# Fitting a helical minibinder to a DUF4136 protein

The starting design is a 73-residue minibinder with three helices and an acidic tail. It sits mainly on the strands of its target, a DUF4136 domain-containing protein from Campylobacterales. Every structure and binding effect here is computed, not measured.

Target: MKKLFLALLLSSSLYSASLYTLDNVHSLNLYFSSEAAFLNQDKKTMLKNMVTDKLTKAGFTLGKTDASILVVKIDAIEVKGTHVIHIEVGLGEEVTTKRKDQIETFSYTYLSNKFIKTQDPDKATLEYLTLLVDEFIKAQKDDNE

Starting design: NKLTVREIFERAFEDAVDADDLEGALAMFERHFDRAFDDFEGDDEARRRILSAGSLMENFIAVLFSDDDEEEQ

Predicted starting complex, target first:
């Protein structure tokens, strides 16, 4: 049964073209999470600092209370020296549902991700995390002029 | 048993990736997924972790069986 696999891939594609989701997003808090075995704490710190630096240079304000959360998740598995890595960059915001009960909850209003097969996981992670963060920054600039 | 949900699926993943092709790999992995899900009936937290871990591992299998190695530029 391939239903679960196809649904996940299609969902990822649908989220990459959202309009108006980044309008007026100027402040962020960064949440960085990884269970990937190849990423030790020093490597995670280097990646987190790189993302922080790019966001600051792009004009975002970081660390404000109640700011939206930019979620960076990295996961991986290794088979015979080959790594498959999943990198996700999403914007999490407090939202109110439109259904009758109008529940306040946390939801992604931007989502981009990539699967990578590589023999050099450190290089690939740096390159593709950079790409996904740059895409977020471009999307935010496009939505705000 | 002391295995976490992730350890259960990592072992299932190792078995699945030795299959002859993607269809066989996914079928083998899905049997492990279904068994794990059924074994944790009544444990909602474990079942949520099974769903999350299983979905990610199926995508890893699909990528491993891909002929496309150019994603690491």
């Amino acid at each position: 049964m391939k239903k679960l696999f196809l649904a996940l891939l299609l969902s990822s594609s649908l989220y990459s073209a959202s309009l108006y989701t980044l309008d007026n997003v100027h402040s962020l808090n960064l949440y960085f999470s990884s269970e990937a075995a190849f990423l030790n704490q020093d490597k995670k710190t280097m990646l987190k600092n790189m993302v922080t630096d790019k966001l600051t240079k792009a004009g975002f304000t970081l660390g404000k209370t109640d700011a939206s959360i930019l979620v960076v998740k990295i996961d991986a598995i290794e088979v015979k020296g080959t790594h498959v890595i999943h990198i996700e960059v999403g914007l999490g915001e407090e939202v109110t549902t439109k259904r009758k009960d109008q529940i306040e909850t946390f939801s992604y209003t931007y989502l981009s991700n990539k699967f990578i097969k590589t023999q050099d996981p450190d290089k690939a992670t740096l390159e593709y995390l950079t790409l996904l963060v740059d895409e977020f920054i471009k999307a935010q600039k496009d939505d705000n002029e | 048993n002391k295995l976490t949900v992730r350890e259960i699926f990592e072992r299932a993943f190792e078995d699945a990736v030795d299959a002859d092709d993607l269809e066989g790999a996914l079928a083998m992995f899905e049997r492990h997924f279904d068994r794990a899900f059924d074994d944790f009936e009544g444990d909602d937290e474990a079942r949520r972790r099974i769903l999350s871990a299983g979905s990610l591992m199926e995508n890893f299998i699909a990528v491993l069986f891909s002929d496309d190695d150019e994603e690491e530029q």

In helix 1, R6 pairs with target E35 and D75, while F13 and V17 cover the patch around target I77 and V79. Helix 3 lays L56, F60, V63 and L64 across a surface centered on target V84 and F115.

Residues belong to the binder unless labeled as the target's. Each candidate is compared with the parent, the best design so far, and its swaps carry forward only if it becomes the new parent.

## 1. V17T+D18V

V17 rests on target V79, and D18 grazes target K80. The model says V17T+D18V weakens the interface. No reliable pose emerges; threonine's hydroxyl may suit the nonpolar contact poorly, but either swap could be responsible.

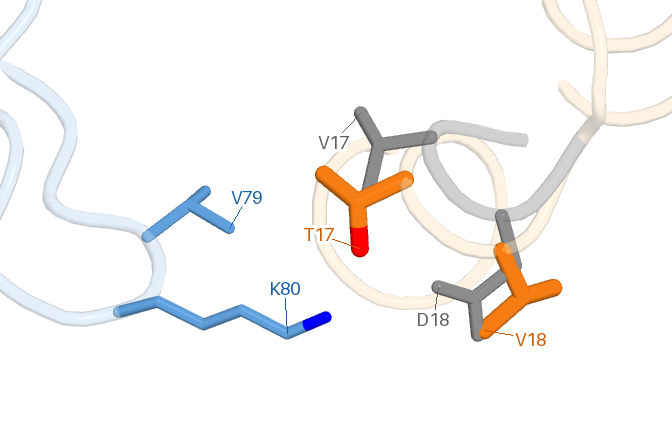
V17T+D18V beside target V79 and K80, with old side chains gray, new ones orange and target residues blue. Dashes in these pictures mark polar contacts in a single prediction; some don't hold up in repeat predictions, and the text doesn't count them.

## 2. F60M+E72S

F60 spans target D75 to I77, V84 to H86, and F115; the tail's E72 has no stable partner. The change is predicted to be neutral for binding. The binder shifts, and M60 loses target I85 and H86 but apparently covers enough of the patch.

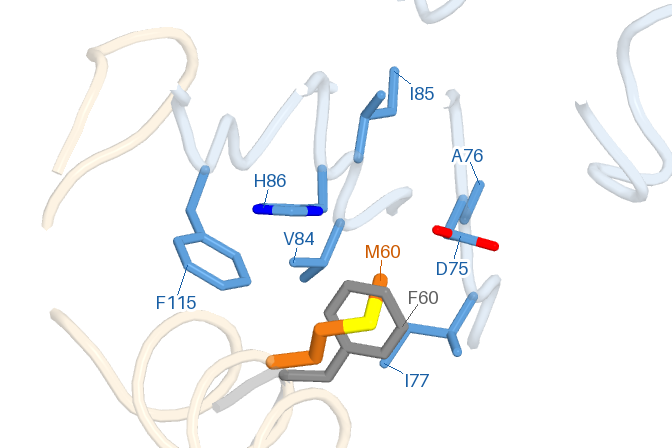
F60M among target I77, V84, H86 and F115.

## 3. L26E+D69E

L26 in helix 2 touches target K2, and D69 in the tail brushes target K117. The variant behaves in the model like the parent. Neither glutamate holds a contact, suggesting that the old ones contribute little.

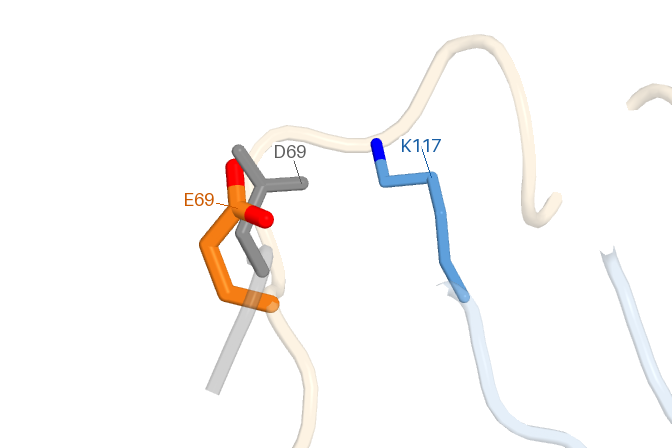
D69E near target K117.

## 4. R6K+E23K+A62V+S66R

R6 binds target E35, D75 and the A76 backbone. A62 touches target F5, the S66 backbone hydrogen-bonds to target K117, and E23 has no target partner. Predicted recognition of the target is intact. The pose moves, and of these contacts only the backbone bond at position 66 survives. The contacts do not explain why the losses cost so little.

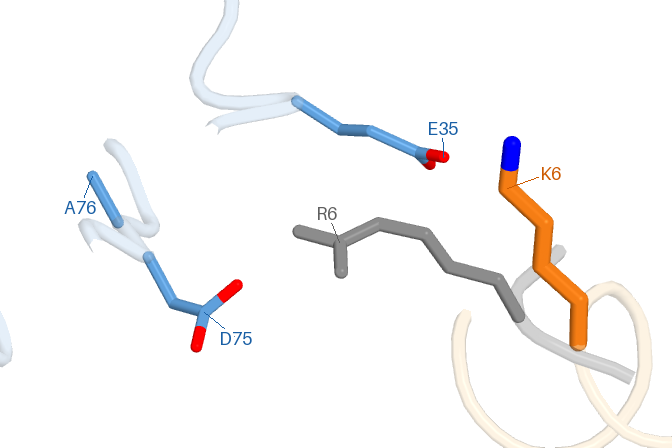
R6K beside target E35, D75 and A76.

## 5. F13Q+V63W

F13 covers target I77 and V79; V63 meets target V84, F115 and K117. Relative to the parent, this variant is expected to bind worse. Its placement is uncertain. Glutamine may give up nonpolar packing, and tryptophan may be too bulky.

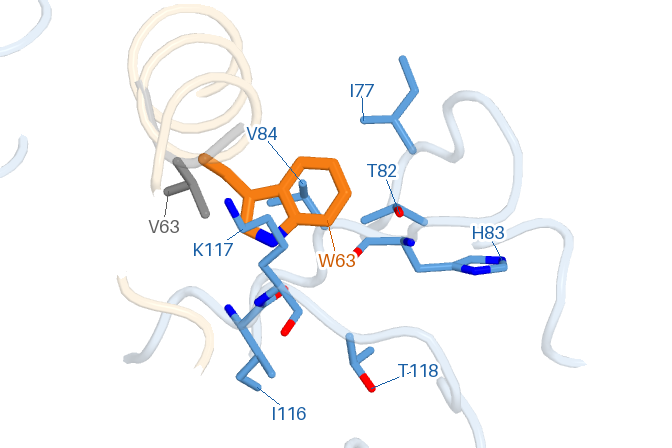
V63W laid onto the parent's pose, near target V84, I116 and K117.

## 6. A62Y+E72M

A62 lies against target F5, while E72 lacks a partner. The computed binding verdict is neutral. M72 reaches target F115 and E71 meets target K114, perhaps offsetting lost contacts with target F5 and D75.

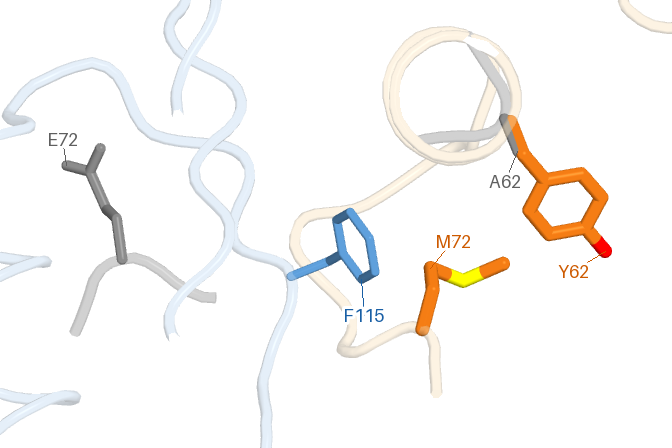
E72M and A62Y with target F115, the old binder laid onto the new pose.

## 7. E10K+E23Q+L26M+L64E

L64 nestles against target V79 and V84, E10 skims target I77, L26 touches target K2, and E23 makes no lasting contact. The model says these swaps weaken the interface. It finds no dependable pose; a charge at the nonpolar site of L64 is a plausible, unisolated cause.

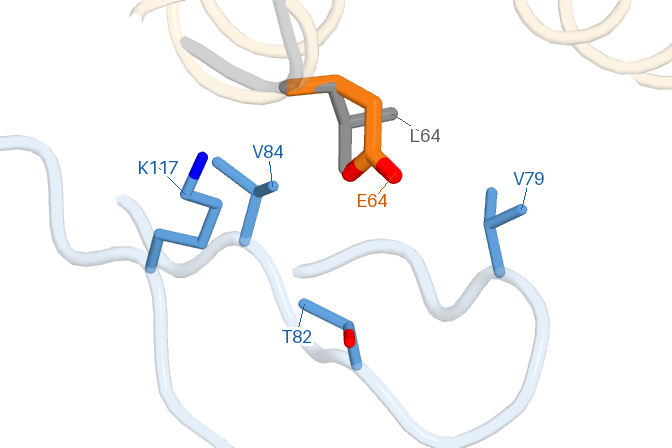
L64E laid onto the parent's pose, near target V79, V84 and K117.

## 8. D18Q+V63Y+S66Q+E71R

V63 sits on target V84 and F115 and, like S66, hydrogen-bonds to target K117. D18 and E71 graze target K80 and Y128, respectively. The change is predicted to hurt binding. No clear pose results. As in candidate 5, a large ring at position 63 may crowd the site, though other swaps accompany it both times.

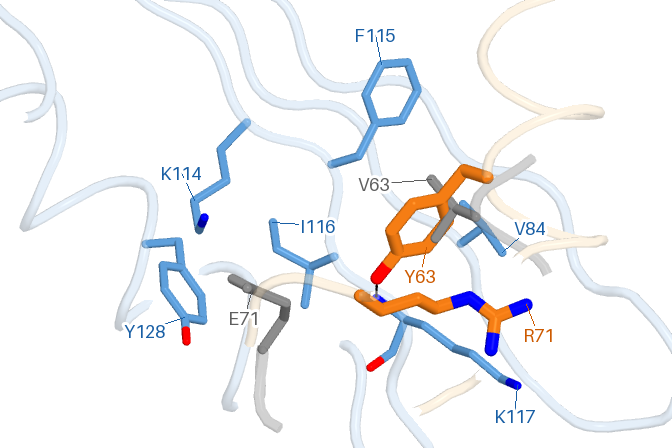
V63Y and E71R with target V84, F115, K117 and Y128.

## 9. D18E+F60Y

D18 brushes target K80, and F60 fills the central patch. The variant behaves as the parent's equal in the prediction. The pose shifts and contacts with target D75 drop away, but Y60 still covers target I77, V84 and F115, which probably suffices.

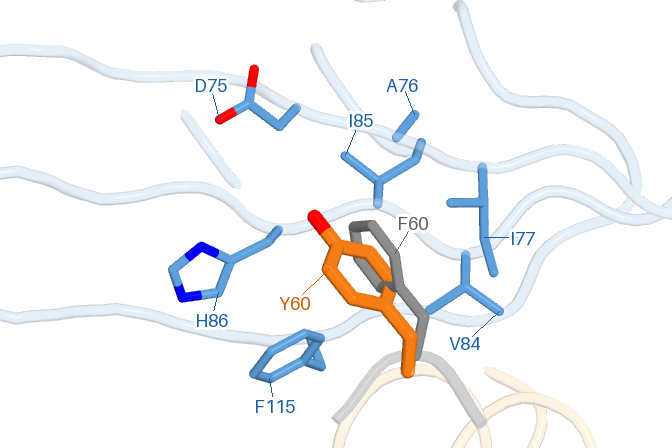
F60Y over target D75, I77, V84 and F115.

## 10. E30Q+E72K

E30 in helix 2 just reaches target K2; E72 is unengaged. Modeled recognition is intact. Q30 loses its contact and K72 only skims target K114 and Y128, so presumably little is gained or lost.

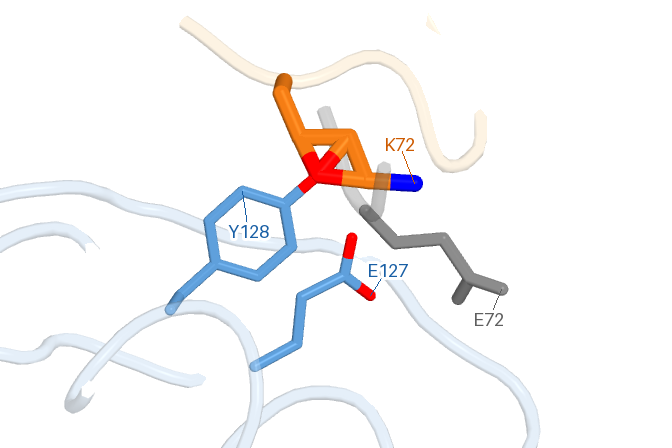
E72K near target E127 and Y128, the old binder laid onto the new pose.

## 11. E70V+E71V

Both tail glutamates make only glancing contact with target Y128. Relative to the parent, E70V+E71V is predicted to bind far better, and it becomes the new parent.

In a shifted pose, V70 presses against target Y128, while V71 and D69 form backbone-to-backbone hydrogen bonds with target F115 and K117, respectively. This resembles the pairing of neighboring strands. Valine branches close to the backbone and favors extended conformations, so the two swaps likely help the tail lie along the target's strand.

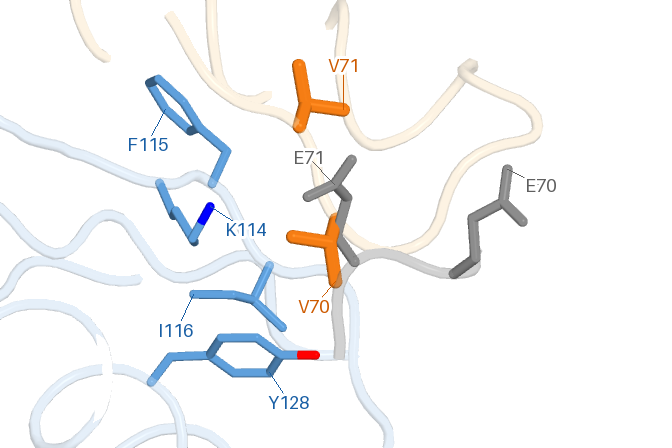
E70V+E71V with target F115, I116 and Y128, the old binder laid onto the new pose.

## 12. F13L+L64Q

F13 contacts target I77 and V79, and L64 contacts target V79 and V84. The computed verdict is strongly unfavorable. The binder cannot be placed reliably. Both positions also change in earlier setbacks, suggesting that target V79 needs nonpolar cover, although neither swap is tested alone.

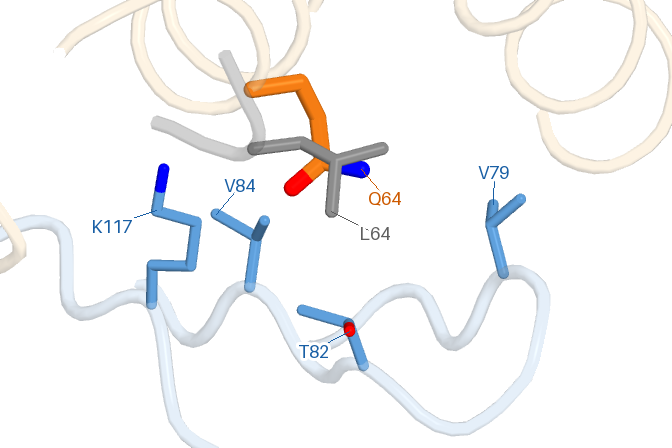
L64Q beside target V79, T82, V84 and K117.

## 13. E14Q+E72S

E14 in helix 1 has no stable contact, while E72 now forms a salt bridge with target K114. The model says E14Q+E72S strengthens the interface, making it the new parent.

Q14 hydrogen-bonds to the backbone of target E78, plausibly because an amide can donate a bond where a carboxylate cannot. S72 holds target K114 through a hydrogen bond. Elsewhere, E10, V70 and Q73 gain contacts with target I77, I116 and N113, respectively.

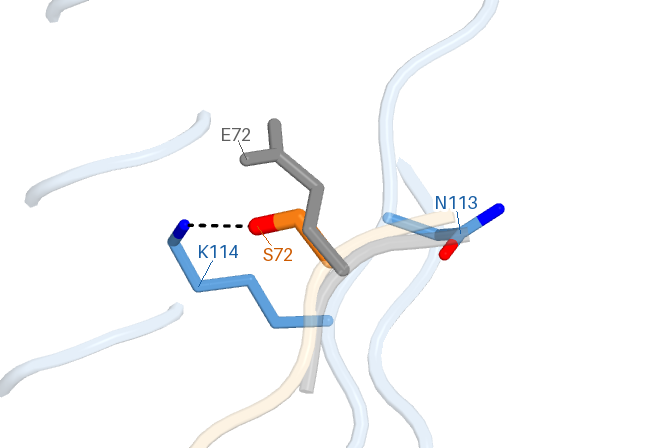
E72S beside target N113 and K114.

## 14. V17A+V63L

V17 rests on target V79, and V63 on target V84 and F115. The change is predicted to help binding, and both swaps carry forward.

A17 still touches target V79, L63 extends its packing to target I116 and K117, and helix 3 picks up target F5 and L9. Leucine may add reach without the rigid bulk of an aromatic ring, though A17 could share the credit.

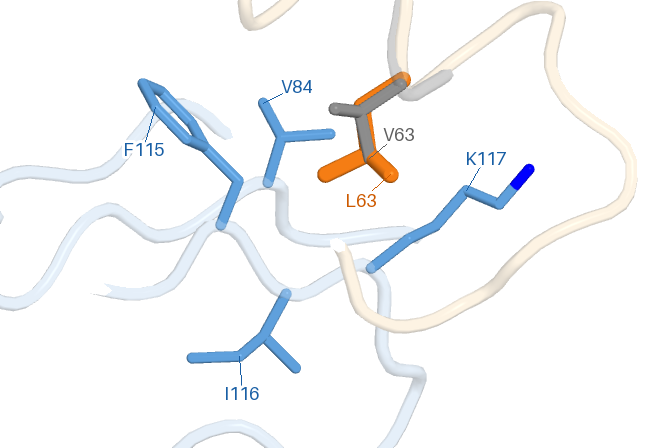
V63L among target V84, F115, I116 and K117, the old binder laid onto the new pose.

## 15. F60M+D69T

F60 occupies the central patch, and the D69 backbone pairs with target K117. In the model, this variant behaves like the parent. T69 keeps that bond, which involves no side chain. M60 again gives up target I85 and H86 yet seems to supply enough nonpolar surface.

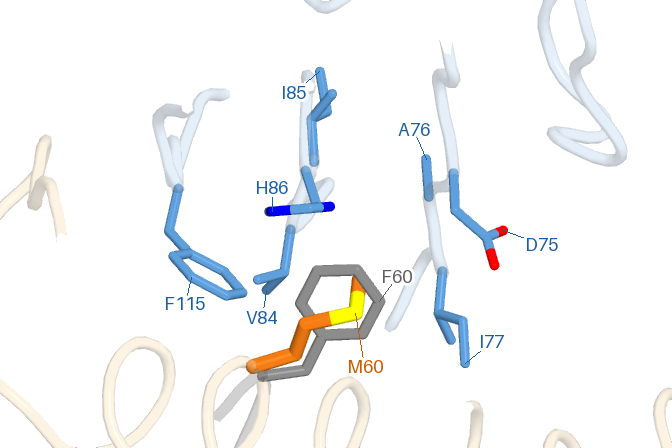
F60M against target I77, V84, I85, H86 and F115.

## 16. R6K+L26A

R6 engages target E35, D75 and A76; L26 no longer has a steady target contact. Predicted recognition is much poorer. K6 keeps none of arginine's bonds, and helix 3 loses target F5 and L9. Since R6K is tolerated in candidate 4, its cost may depend on the surrounding design, or L26A may contribute.

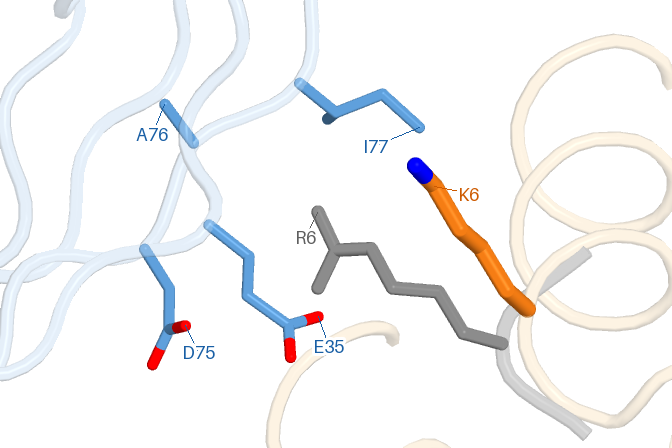
R6K near target E35, D75, A76 and I77.

## 17. Q14E+F60M+D69P+V71L

Q14, D69 and V71 bond to the backbones of target E78, K117 and F115, respectively, and F60 covers the central patch. Relative to the parent, this variant is expected to bind far worse. The tail's backbone bonds persist, but E14 loses its hydrogen bond and M60 leaves target A76, I77 and H86. F60M is tolerated twice before, so the other swaps or the combination probably matter.

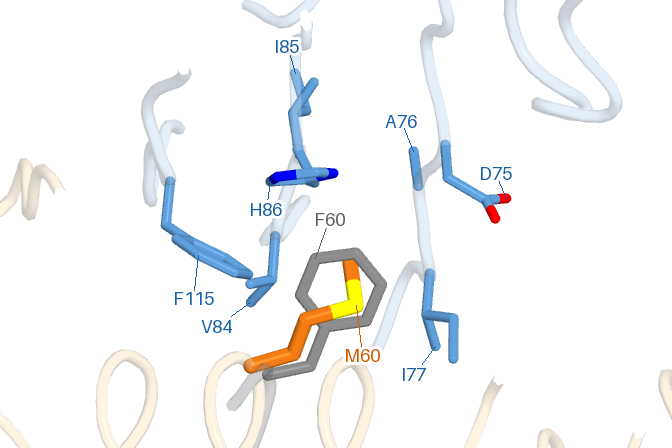
F60M with target A76, I77, V84, H86 and F115.

## 18. N59Y+V71Y

N59 in helix 3 touches target L9 and F115, and V71 pairs with the backbone of target F115. The modeled verdict is strongly unfavorable. Both tyrosines contact target L9 and F115, but the pose shifts, V70 loses target I116 and S72 loses target K114. The rings may be displacing the tail.

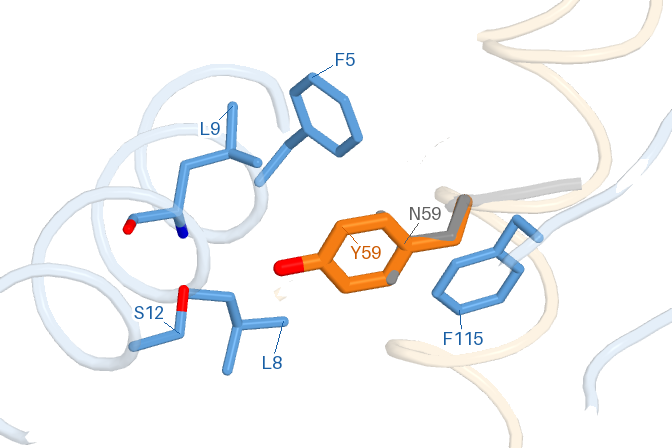
N59Y near target L8, L9 and F115.

## 19. R35E+A53L+S55N+D69T

R35 in helix 2 and A53 in helix 3 have no lasting target contacts. S55 grazes target F5, and the D69 backbone pairs with target K117. The model says these swaps strengthen the interface, and they are kept.

T69 preserves the backbone bond and L53 just reaches target D75, while binder E35 and N55 make no steady contact. R49 replaces R6 as the partner of target E35. These modest changes do not clearly explain the gain.

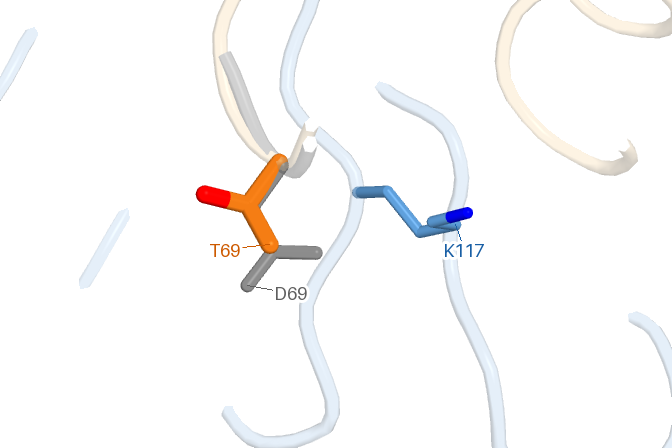
D69T beside target K117.

## What this target wants

Candidate 19 is the best design overall, with a confidently modeled interface and far better predicted binding than the start. It carries E14Q+V17A+R35E+A53L+S55N+V63L+D69T+E70V+E71V+E72S.

Final design: NKLTVREIFERAFQDAADADDLEGALAMFERHFDEAFDDFEGDDEARRRILSLGNLMENFIALLFSDDTVVSQ

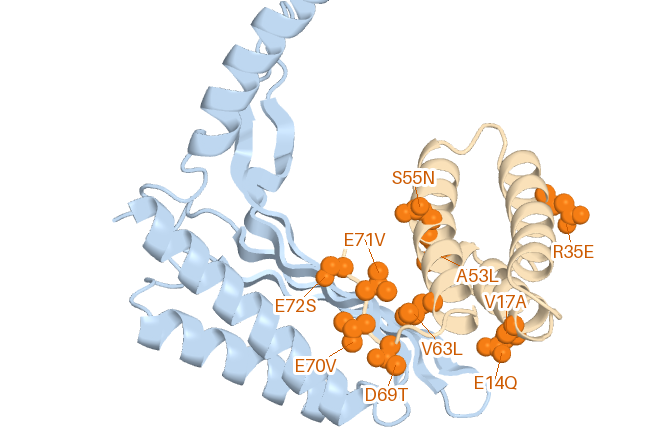
The final complex, with the target pale blue, the binder pale orange and side chains that differ from the start as orange spheres.

The predictions favor nonpolar cover over target I77, V79, V84 and F115, supplied by F13, A17, L56, M57, F60, L63 and L64. Position 60 can also accept tyrosine or, in some backgrounds, methionine.

They also favor a tail that pairs with the target strand from N113 to K117. Valines at 70 and 71 together bring the largest predicted step, and the small, polar S72 holds target K114. Around the rim, Q14 offers an amide to target E78, R6 and R49 pair with target D75 and E35, and D18 pairs with target K80.

The predictions disfavor variants with large aromatics at 63, polar or charged residues at 64, or tyrosines at both 59 and 71. Replacing F13 also looks risky, as does disturbing R6 or Q14 once the tail is paired. Each of these warnings rests on combined swaps, so the blame on any single position is an inference.